Client: The site on my target, a translation elongation factor-like protein from unclassified Candidatus Altiarchaeales, mixes hydrophobic side chains with charged ones and exposed backbone. How can an antibody Fv cover the greasy parts without leaving polar groups short of partners?

The target sequence is: MVEKQKVGEVFTYFAKPCVAGIKVTDGFLEIGDKILIRGHTTNFEQFIESMQIEHKPIQRAEAGQSIGVKVRERVRPHDVVYKIQANG

The starting Fv is: VH: EVQLVQSGAEVKKPGASVKVSCKASGYTFTDGFMHWVRQAPGQGLEWIGGIQPKRGLAYYRRKFQGRVTMTADTSTSTVYMELSSLRSEDTAVYYCARYVYILSSMTWVADYWGQGTLVTVSS VL: DVQVTQSPSSLSASVGDRVTITCRSSQSLLLSNGNTYLSWYLHKPGKAPQLLIYDVSNRASGVPDRFSGSGSGTDFTLTISSLQPEDFATYYCLQGSISNWTFGQGTKVEIK

Predicted complex (target, then binder):
């Protein structure tokens, strides 16, 4: 059974570099996590291959932080970000 | 010293399954990913898929979807790849490789590989 | 899907020669962070593939300085400045991400 945990919300999208601005609201995100981004026009999964704060690379983001994440599809403000866990 | 040690050679008949193991040591097994690659006789390297041991999440090249299953056992630091419904074109050397992120260079790299496992499929 | 074409498919050269192998992708591999996830591997029969170059131009630990990588965008080059007898092998470029890897077709380097 695959479970998901809400971890954040998209606040902006930078189209040229294809980067989502995500505010982490619960728990944490780290490099290699699998996420689902979902909203009215958005529904896709991907691994986090890189994360940055103000263009500097980081490995882990805690609740309260706002981060940039390269995304494979366009996202929109208020899209919800979930962390996916295969075993619960 | 990072090492990836694979299980021994296998001989199988068409229609059977094979399960190849890859035991990791010398690093934190739950860091990064483990990928599988094969090389058939006279062919180049072909990616099969990979697994994230930390979460048990596997992903496969579309060509292999439905025939391959990858699992990880964190208690033994071992990844398994099982390929079912074997055909003669599945005869190959199968390799595992770890895939890790290097923060200082902001890049992913496959730096250590297993020694390879020959799987021969013949009638 | 990114396609990666490697050339030549094979070559013969003498010890001491400069050897150049190219890898071309169907679309740019340059990422927004300035990095390009393109690697080069050496593969000999009966042995595991060995990482030579990662992120286009970074030499892996223990790799002799006669190996170098260059390129950007869609065109990438592995150069062996002075070929040695132990460099007989097949060379592969790899474009990859966590969930999708694409190898070039390989270049077999034979020593005359």

Consultant: We can examine that one substitution at a time, comparing each design with the parent sequence, meaning the best so far. All structures and binding outcomes here are computed predictions, and none comes from an assay. Numbering is sequential along each chain and follows no antibody scheme.

Client: What does light I98F do?

Consultant: Light I98, in CDR-L3, rests against target F47 and E49, and its backbone hydrogen-bonds to E49. Phenylalanine is predicted to be strongly deleterious. The design has no reliable binding pose, so the reason is an inference: a large, rigid ring may not fit where the two chains approach so closely.

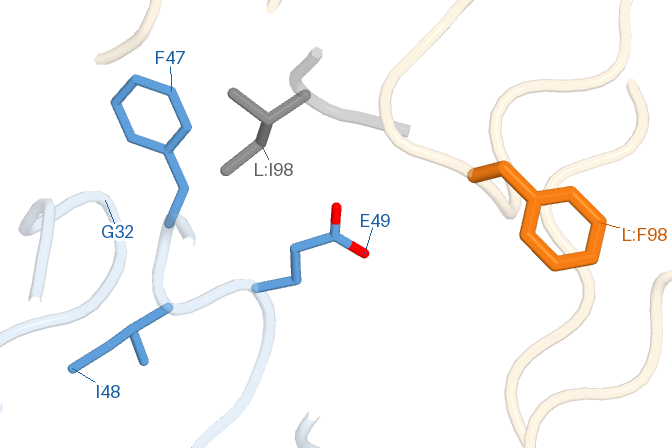
Light I98F laid onto the parent's pose, with the old side chain gray, the new one orange, and target G32, F47, I48 and E49 blue. These views use one predicted model apiece and draw its polar contacts as dashes; some don't hold up in repeat predictions, and the text doesn't count them.

Client: What about light V56A?

Consultant: Light V56, in CDR-L2, makes no consistent contact with the target. The substitution is predicted to be neutral. Alanine makes none either, which probably explains the indifference, and the parent sequence stays as it is.

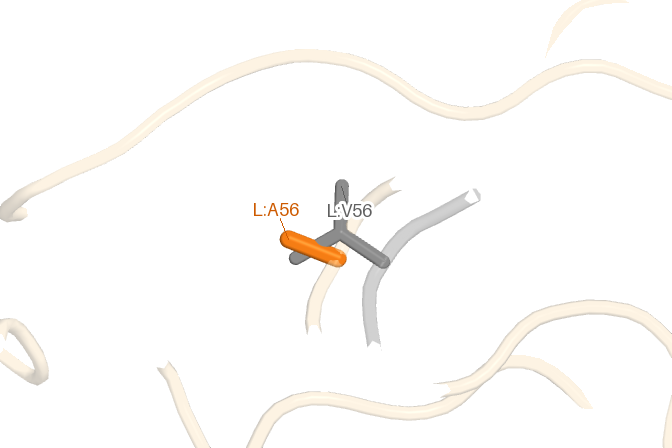
Light V56A, with no target residue near enough to be drawn.

Client: And light I98K?

Consultant: This replaces the isoleucine lying against target F47 and E49. The modelled interface deteriorates sharply, and no dependable pose emerges. Lysine might seem a natural partner for the glutamate, but placing its charge beside a phenyl ring may cost more in lost hydration than any pairing returns.

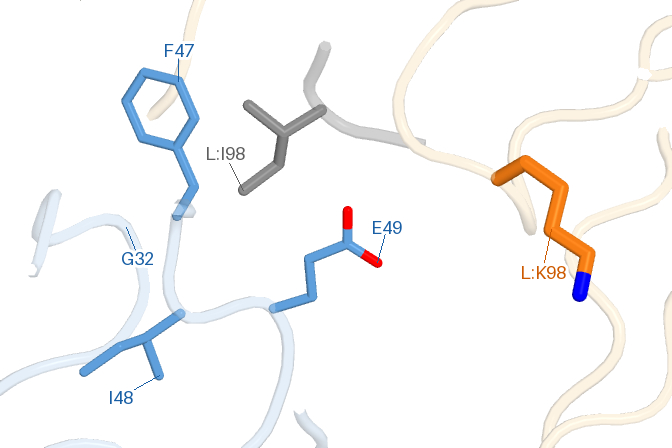
Light I98K laid onto the parent's pose, beside target G32, F47, I48 and E49.

Client: How does heavy Y59G fare?

Consultant: Heavy Y59, in CDR-H2, leans on target F47. Glycine is predicted to be deleterious, leaving the pose uncertain. Removing the ring presumably uncovers part of F47, and glycine may also loosen the antibody's backbone.

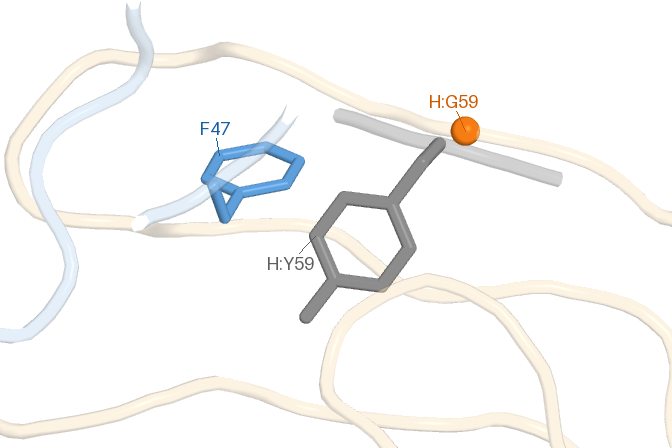
Heavy Y59G beside target F47.

Client: What happens with heavy L57F?

Consultant: Heavy L57, also in CDR-H2, sits against target K34 and A86. The modelled interface improves, and this design becomes the parent sequence. Phenylalanine keeps those contacts and also reaches target F47 and I84, suggesting that its broad ring fills a surface that leucine only partly covers. Heavy R55 loses its packing and salt bridge with target D33, but the added burial apparently outweighs that.

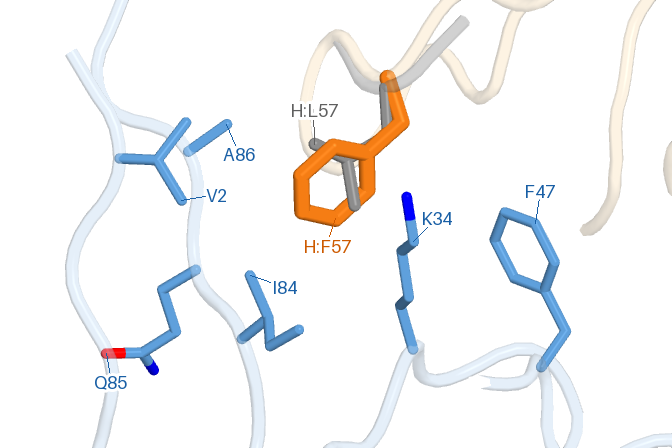
Heavy L57F among target V2, K34, F47, I84, Q85 and A86.

Client: What is the prediction for heavy Q52T?

Consultant: Heavy Q52, in CDR-H2, hydrogen-bonds to the backbone of target G32. Threonine is predicted to be strongly deleterious, with no trustworthy pose. Although it can form hydrogen bonds, it is probably too short to reach the same partner.

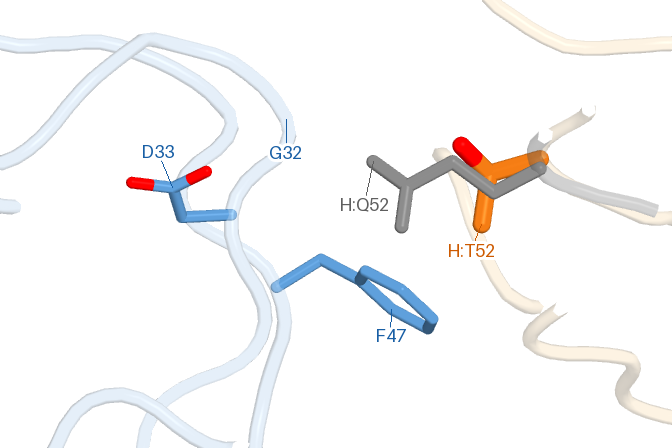
Heavy Q52T near target G32, D33 and F47.

Client: And heavy Q52L?

Consultant: Leucine replaces the same glutamine, the one bonded to target G32. The modelled interface deteriorates severely, and the pose is again unresolved. Leucine is closer to glutamine in size, but its side chain cannot hydrogen-bond. Together, these designs suggest that the position needs both reach and a polar tip.

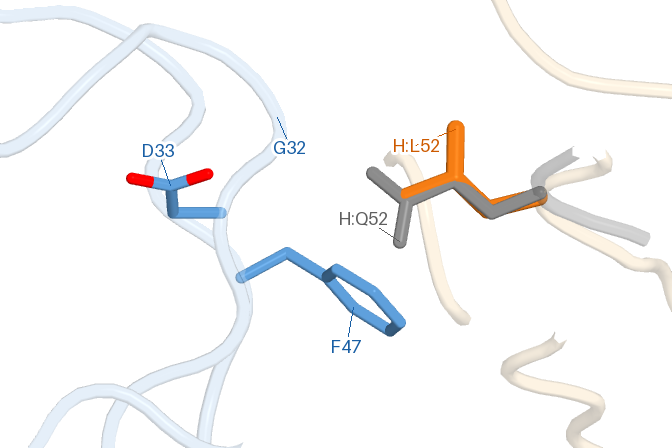
Heavy Q52L near target G32, D33 and F47.

Client: What comes of heavy R55Q?

Consultant: In the parent sequence, this CDR-H2 arginine only grazes target Q85 and A86. The substitution is predicted to be beneficial and is carried forward. Glutamine hydrogen-bonds to the backbone of target A86, while heavy F57 gains contact with target V2. With its salt bridge already gone, arginine probably contributes little, whereas a neutral amide finds a partner. Dropping the charge may also help, since the arginine lies near target K83 in the starting model.

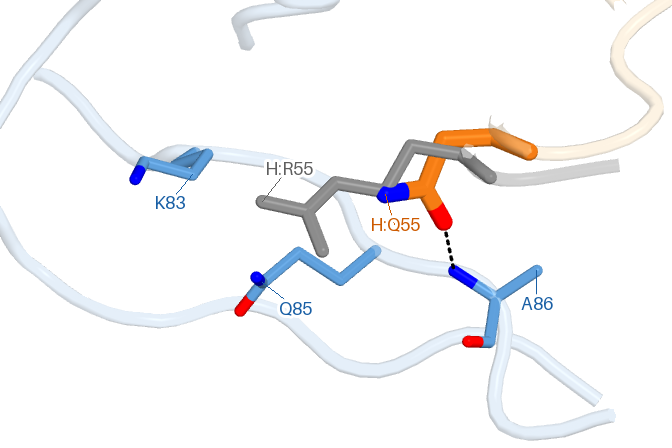
Heavy R55Q beside target K83, Q85 and A86.

Client: How about heavy W108L?

Consultant: Heavy W108, in CDR-H3, lies against target I31 and E49 and hydrogen-bonds to the E49 backbone. With leucine, the modelled interface deteriorates greatly and no convincing pose remains. Hydrophobicity alone seems insufficient, as leucine has neither the indole's wide face nor its NH donor.

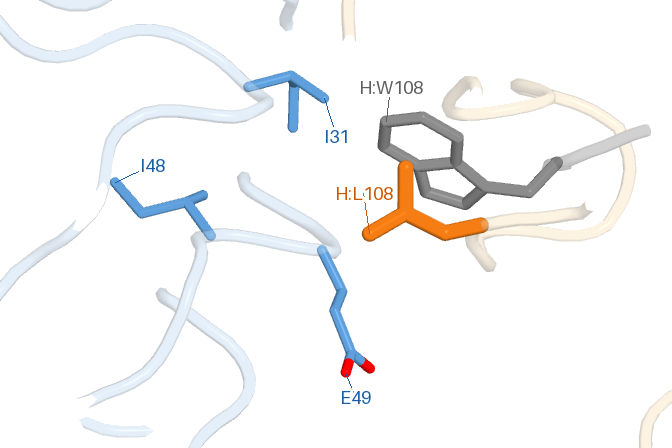
Heavy W108L beside target I31, I48 and E49.

Client: What does light I98G give?

Consultant: The isoleucine offers side-chain packing against target F47 and E49, plus its backbone bond to E49. Glycine is predicted to be deleterious. The backbone bond survives, but the packing disappears. Heavy F33 also loses touch with target G32, while heavy K54 gains a salt bridge to target D33. Alongside the phenylalanine and lysine results, this suggests a need for moderate, nonpolar bulk.

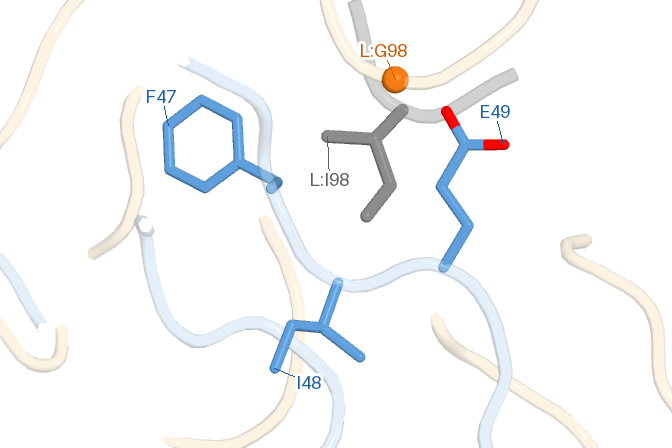
Light I98G beside target F47, I48 and E49.

Client: And its neighbour, with light S97P?

Consultant: Light S97, in CDR-L3, just brushes target E49. Proline is predicted to be neutral, so the parent sequence keeps serine. The new residue has no persistent target contact, implying that the serine's slight touch matters little.

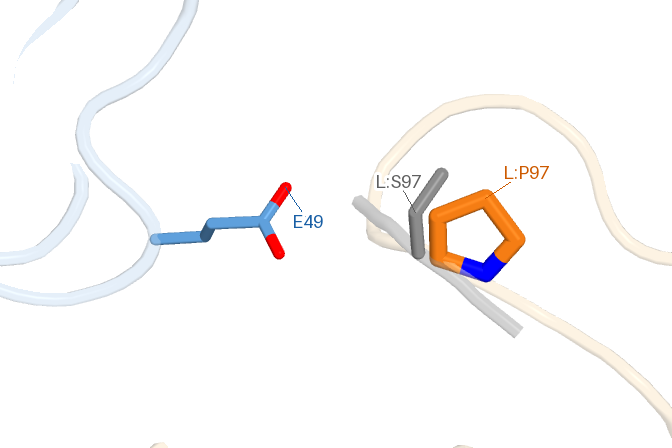
Light S97P near target E49.

Client: What follows from heavy F57D?

Consultant: Heavy F57 now spreads across target V2, K34, F47, I84, Q85 and A86. Aspartate is predicted to be highly deleterious. It retains only the F47 contact, and heavy Q55 loses its bond to the target A86 backbone. A new salt bridge between heavy K54 and target D33 does not make up the difference. A small, charged group seems poorly suited to this largely nonpolar patch, even with target K34 nearby.

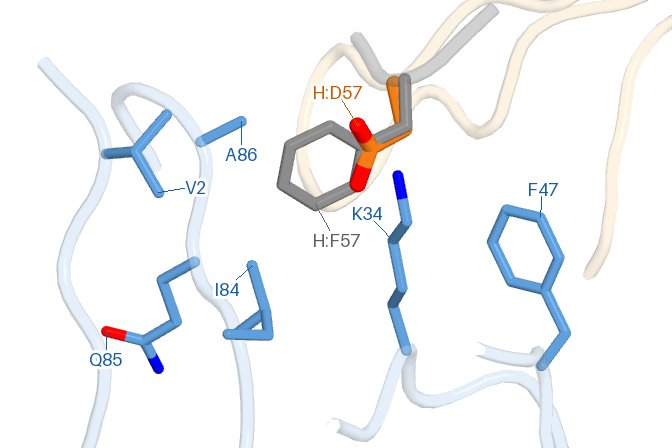
Heavy F57D among target V2, K34, F47, I84, Q85 and A86.

Client: How does heavy L103I compare?

Consultant: Heavy L103, in CDR-H3, covers the target loop residues P57, I58 and Q59. The modelled interface holds about level, and leucine stays. Isoleucine contacts only Q59, while heavy Q55 picks up packing against target Q85. Either these changes offset each other or the exact fit on this loop is not critical.

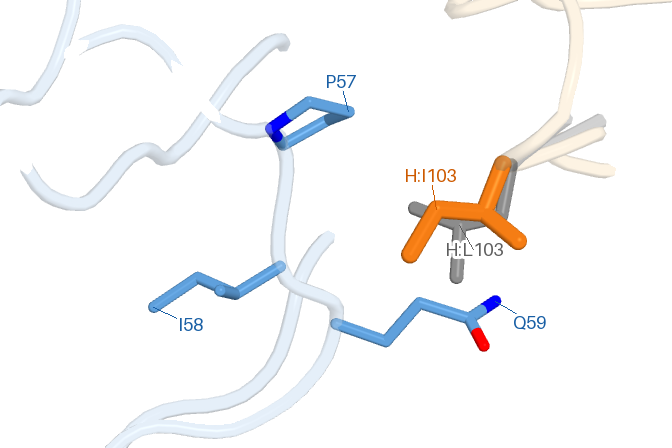
Heavy L103I beside target P57, I58 and Q59.

Client: What about heavy F33V?

Consultant: Heavy F33, in CDR-H1, presses against target G32 and F47. The modelled interface deteriorates sharply, with no well-defined pose. Because glycine has no side chain, a flat ring can lie close to the target's backbone there, and short, branched valine probably cannot span the same surface.

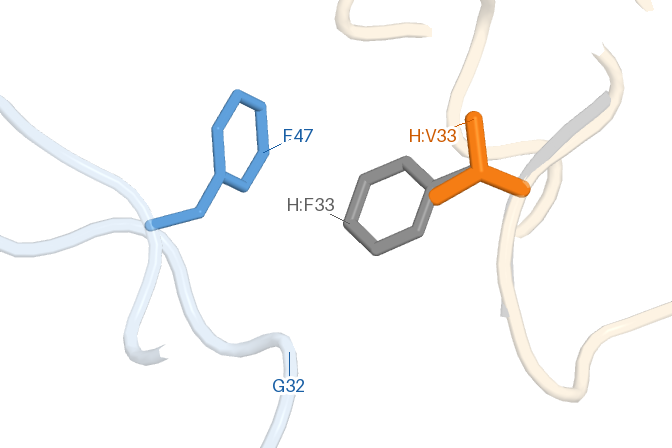
Heavy F33V laid onto the parent's pose, beside target G32 and F47.

Client: What is expected of light L31M?

Consultant: Light L31, in CDR-L1, has only a glancing contact with target K70. The substitution is predicted to be neutral and is not kept. Methionine skims target E49 and K70, and heavy Q55 gains packing against target Q85. Neither leucine nor methionine appears to bury much surface here.

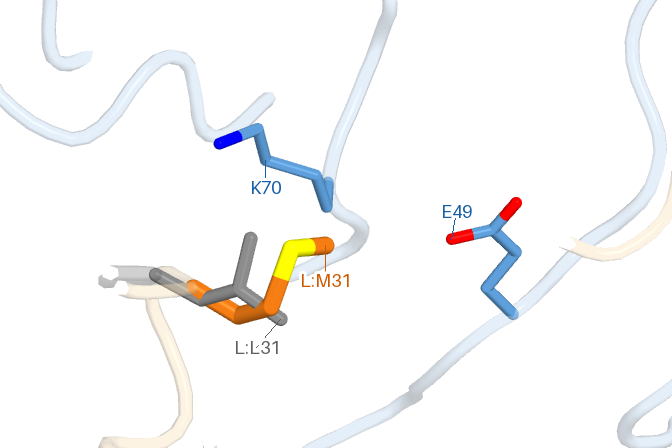
Light L31M near target E49 and K70.

Client: And light S97T?

Consultant: This changes the serine that lightly touches target E49. The modelled interface is essentially unchanged, and serine remains. Threonine touches E49 just as faintly, which, with the proline result, points to a tolerant position.

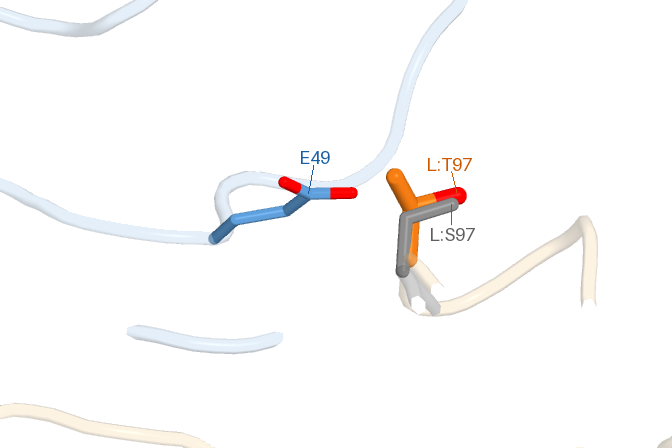
Light S97T near target E49.

Client: How does light L31Y fare?

Consultant: The parent sequence still has leucine here, grazing target K70. Tyrosine is predicted to be beneficial and is carried forward. It makes only a marginal contact, now with target K16, so the contacts do not explain the gain.

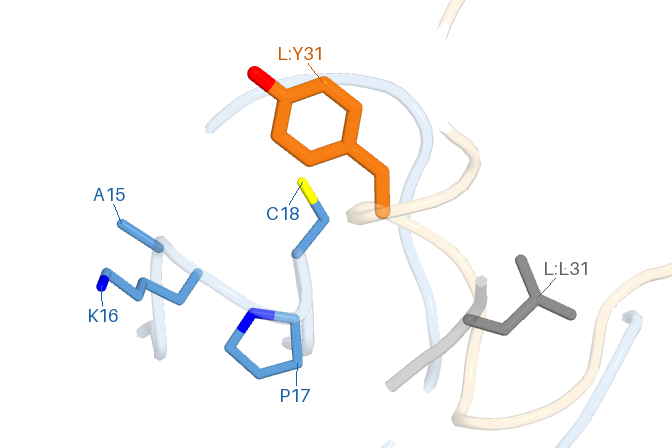
Light L31Y, with the previous binder laid onto the new pose, near target A15, K16, P17 and C18.

Client: Which design comes out best overall?

Consultant: The one combining heavy L57F, heavy R55Q and light L31Y. Its interface is modelled with confidence and is predicted to be far better than the starting one.

Its sequence is: VH: EVQLVQSGAEVKKPGASVKVSCKASGYTFTDGFMHWVRQAPGQGLEWIGGIQPKQGFAYYRRKFQGRVTMTADTSTSTVYMELSSLRSEDTAVYYCARYVYILSSMTWVADYWGQGTLVTVSS VL: DVQVTQSPSSLSASVGDRVTITCRSSQSLLYSNGNTYLSWYLHKPGKAPQLLIYDVSNRASGVPDRFSGSGSGTDFTLTISSLQPEDFATYYCLQGSISNWTFGQGTKVEIK

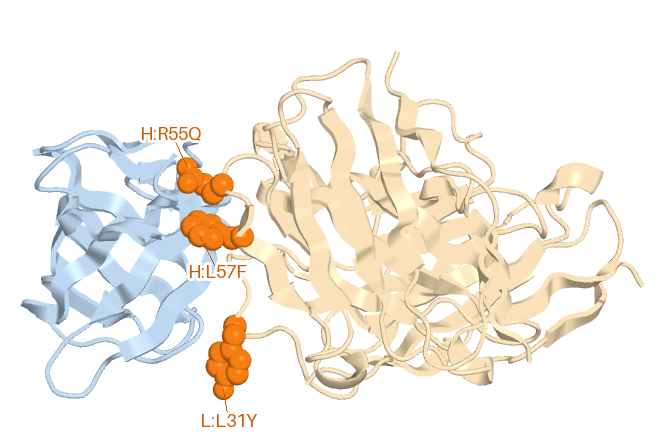
The whole final complex, with the target pale blue, the binder pale orange and the side chains that differ from the start as orange spheres.

Client: So what does this target want from a binder?

Consultant: The predictions favor hydrophobic cover around target F47, supplied by aromatic rings at heavy 33, 57 and 59 and a medium-sized aliphatic side chain at light 98. They also favor hydrogen bonds to the target's backbone: glutamine at heavy 52 for G32, glutamine at heavy 55 for A86, and both tryptophan at heavy 108 and the main chain of light 98 for E49. Tyrosine is preferred at light 31, for unclear reasons.

Light 56, light 97 and heavy 103 tolerate the substitutions tried. Heavy K54 pairs with target E30, and heavy Y101 and M106 rest on target I31 and P57 respectively, but no design tests their importance.

The predictions argue against shrinking the aromatic residues, shortening heavy 52 or making it nonpolar, and putting either a phenyl ring or glycine at light 98. They also discourage trading a well-packed hydrophobic side chain for a charged one, as at heavy 57 or light 98, merely because the target offers an opposite charge nearby.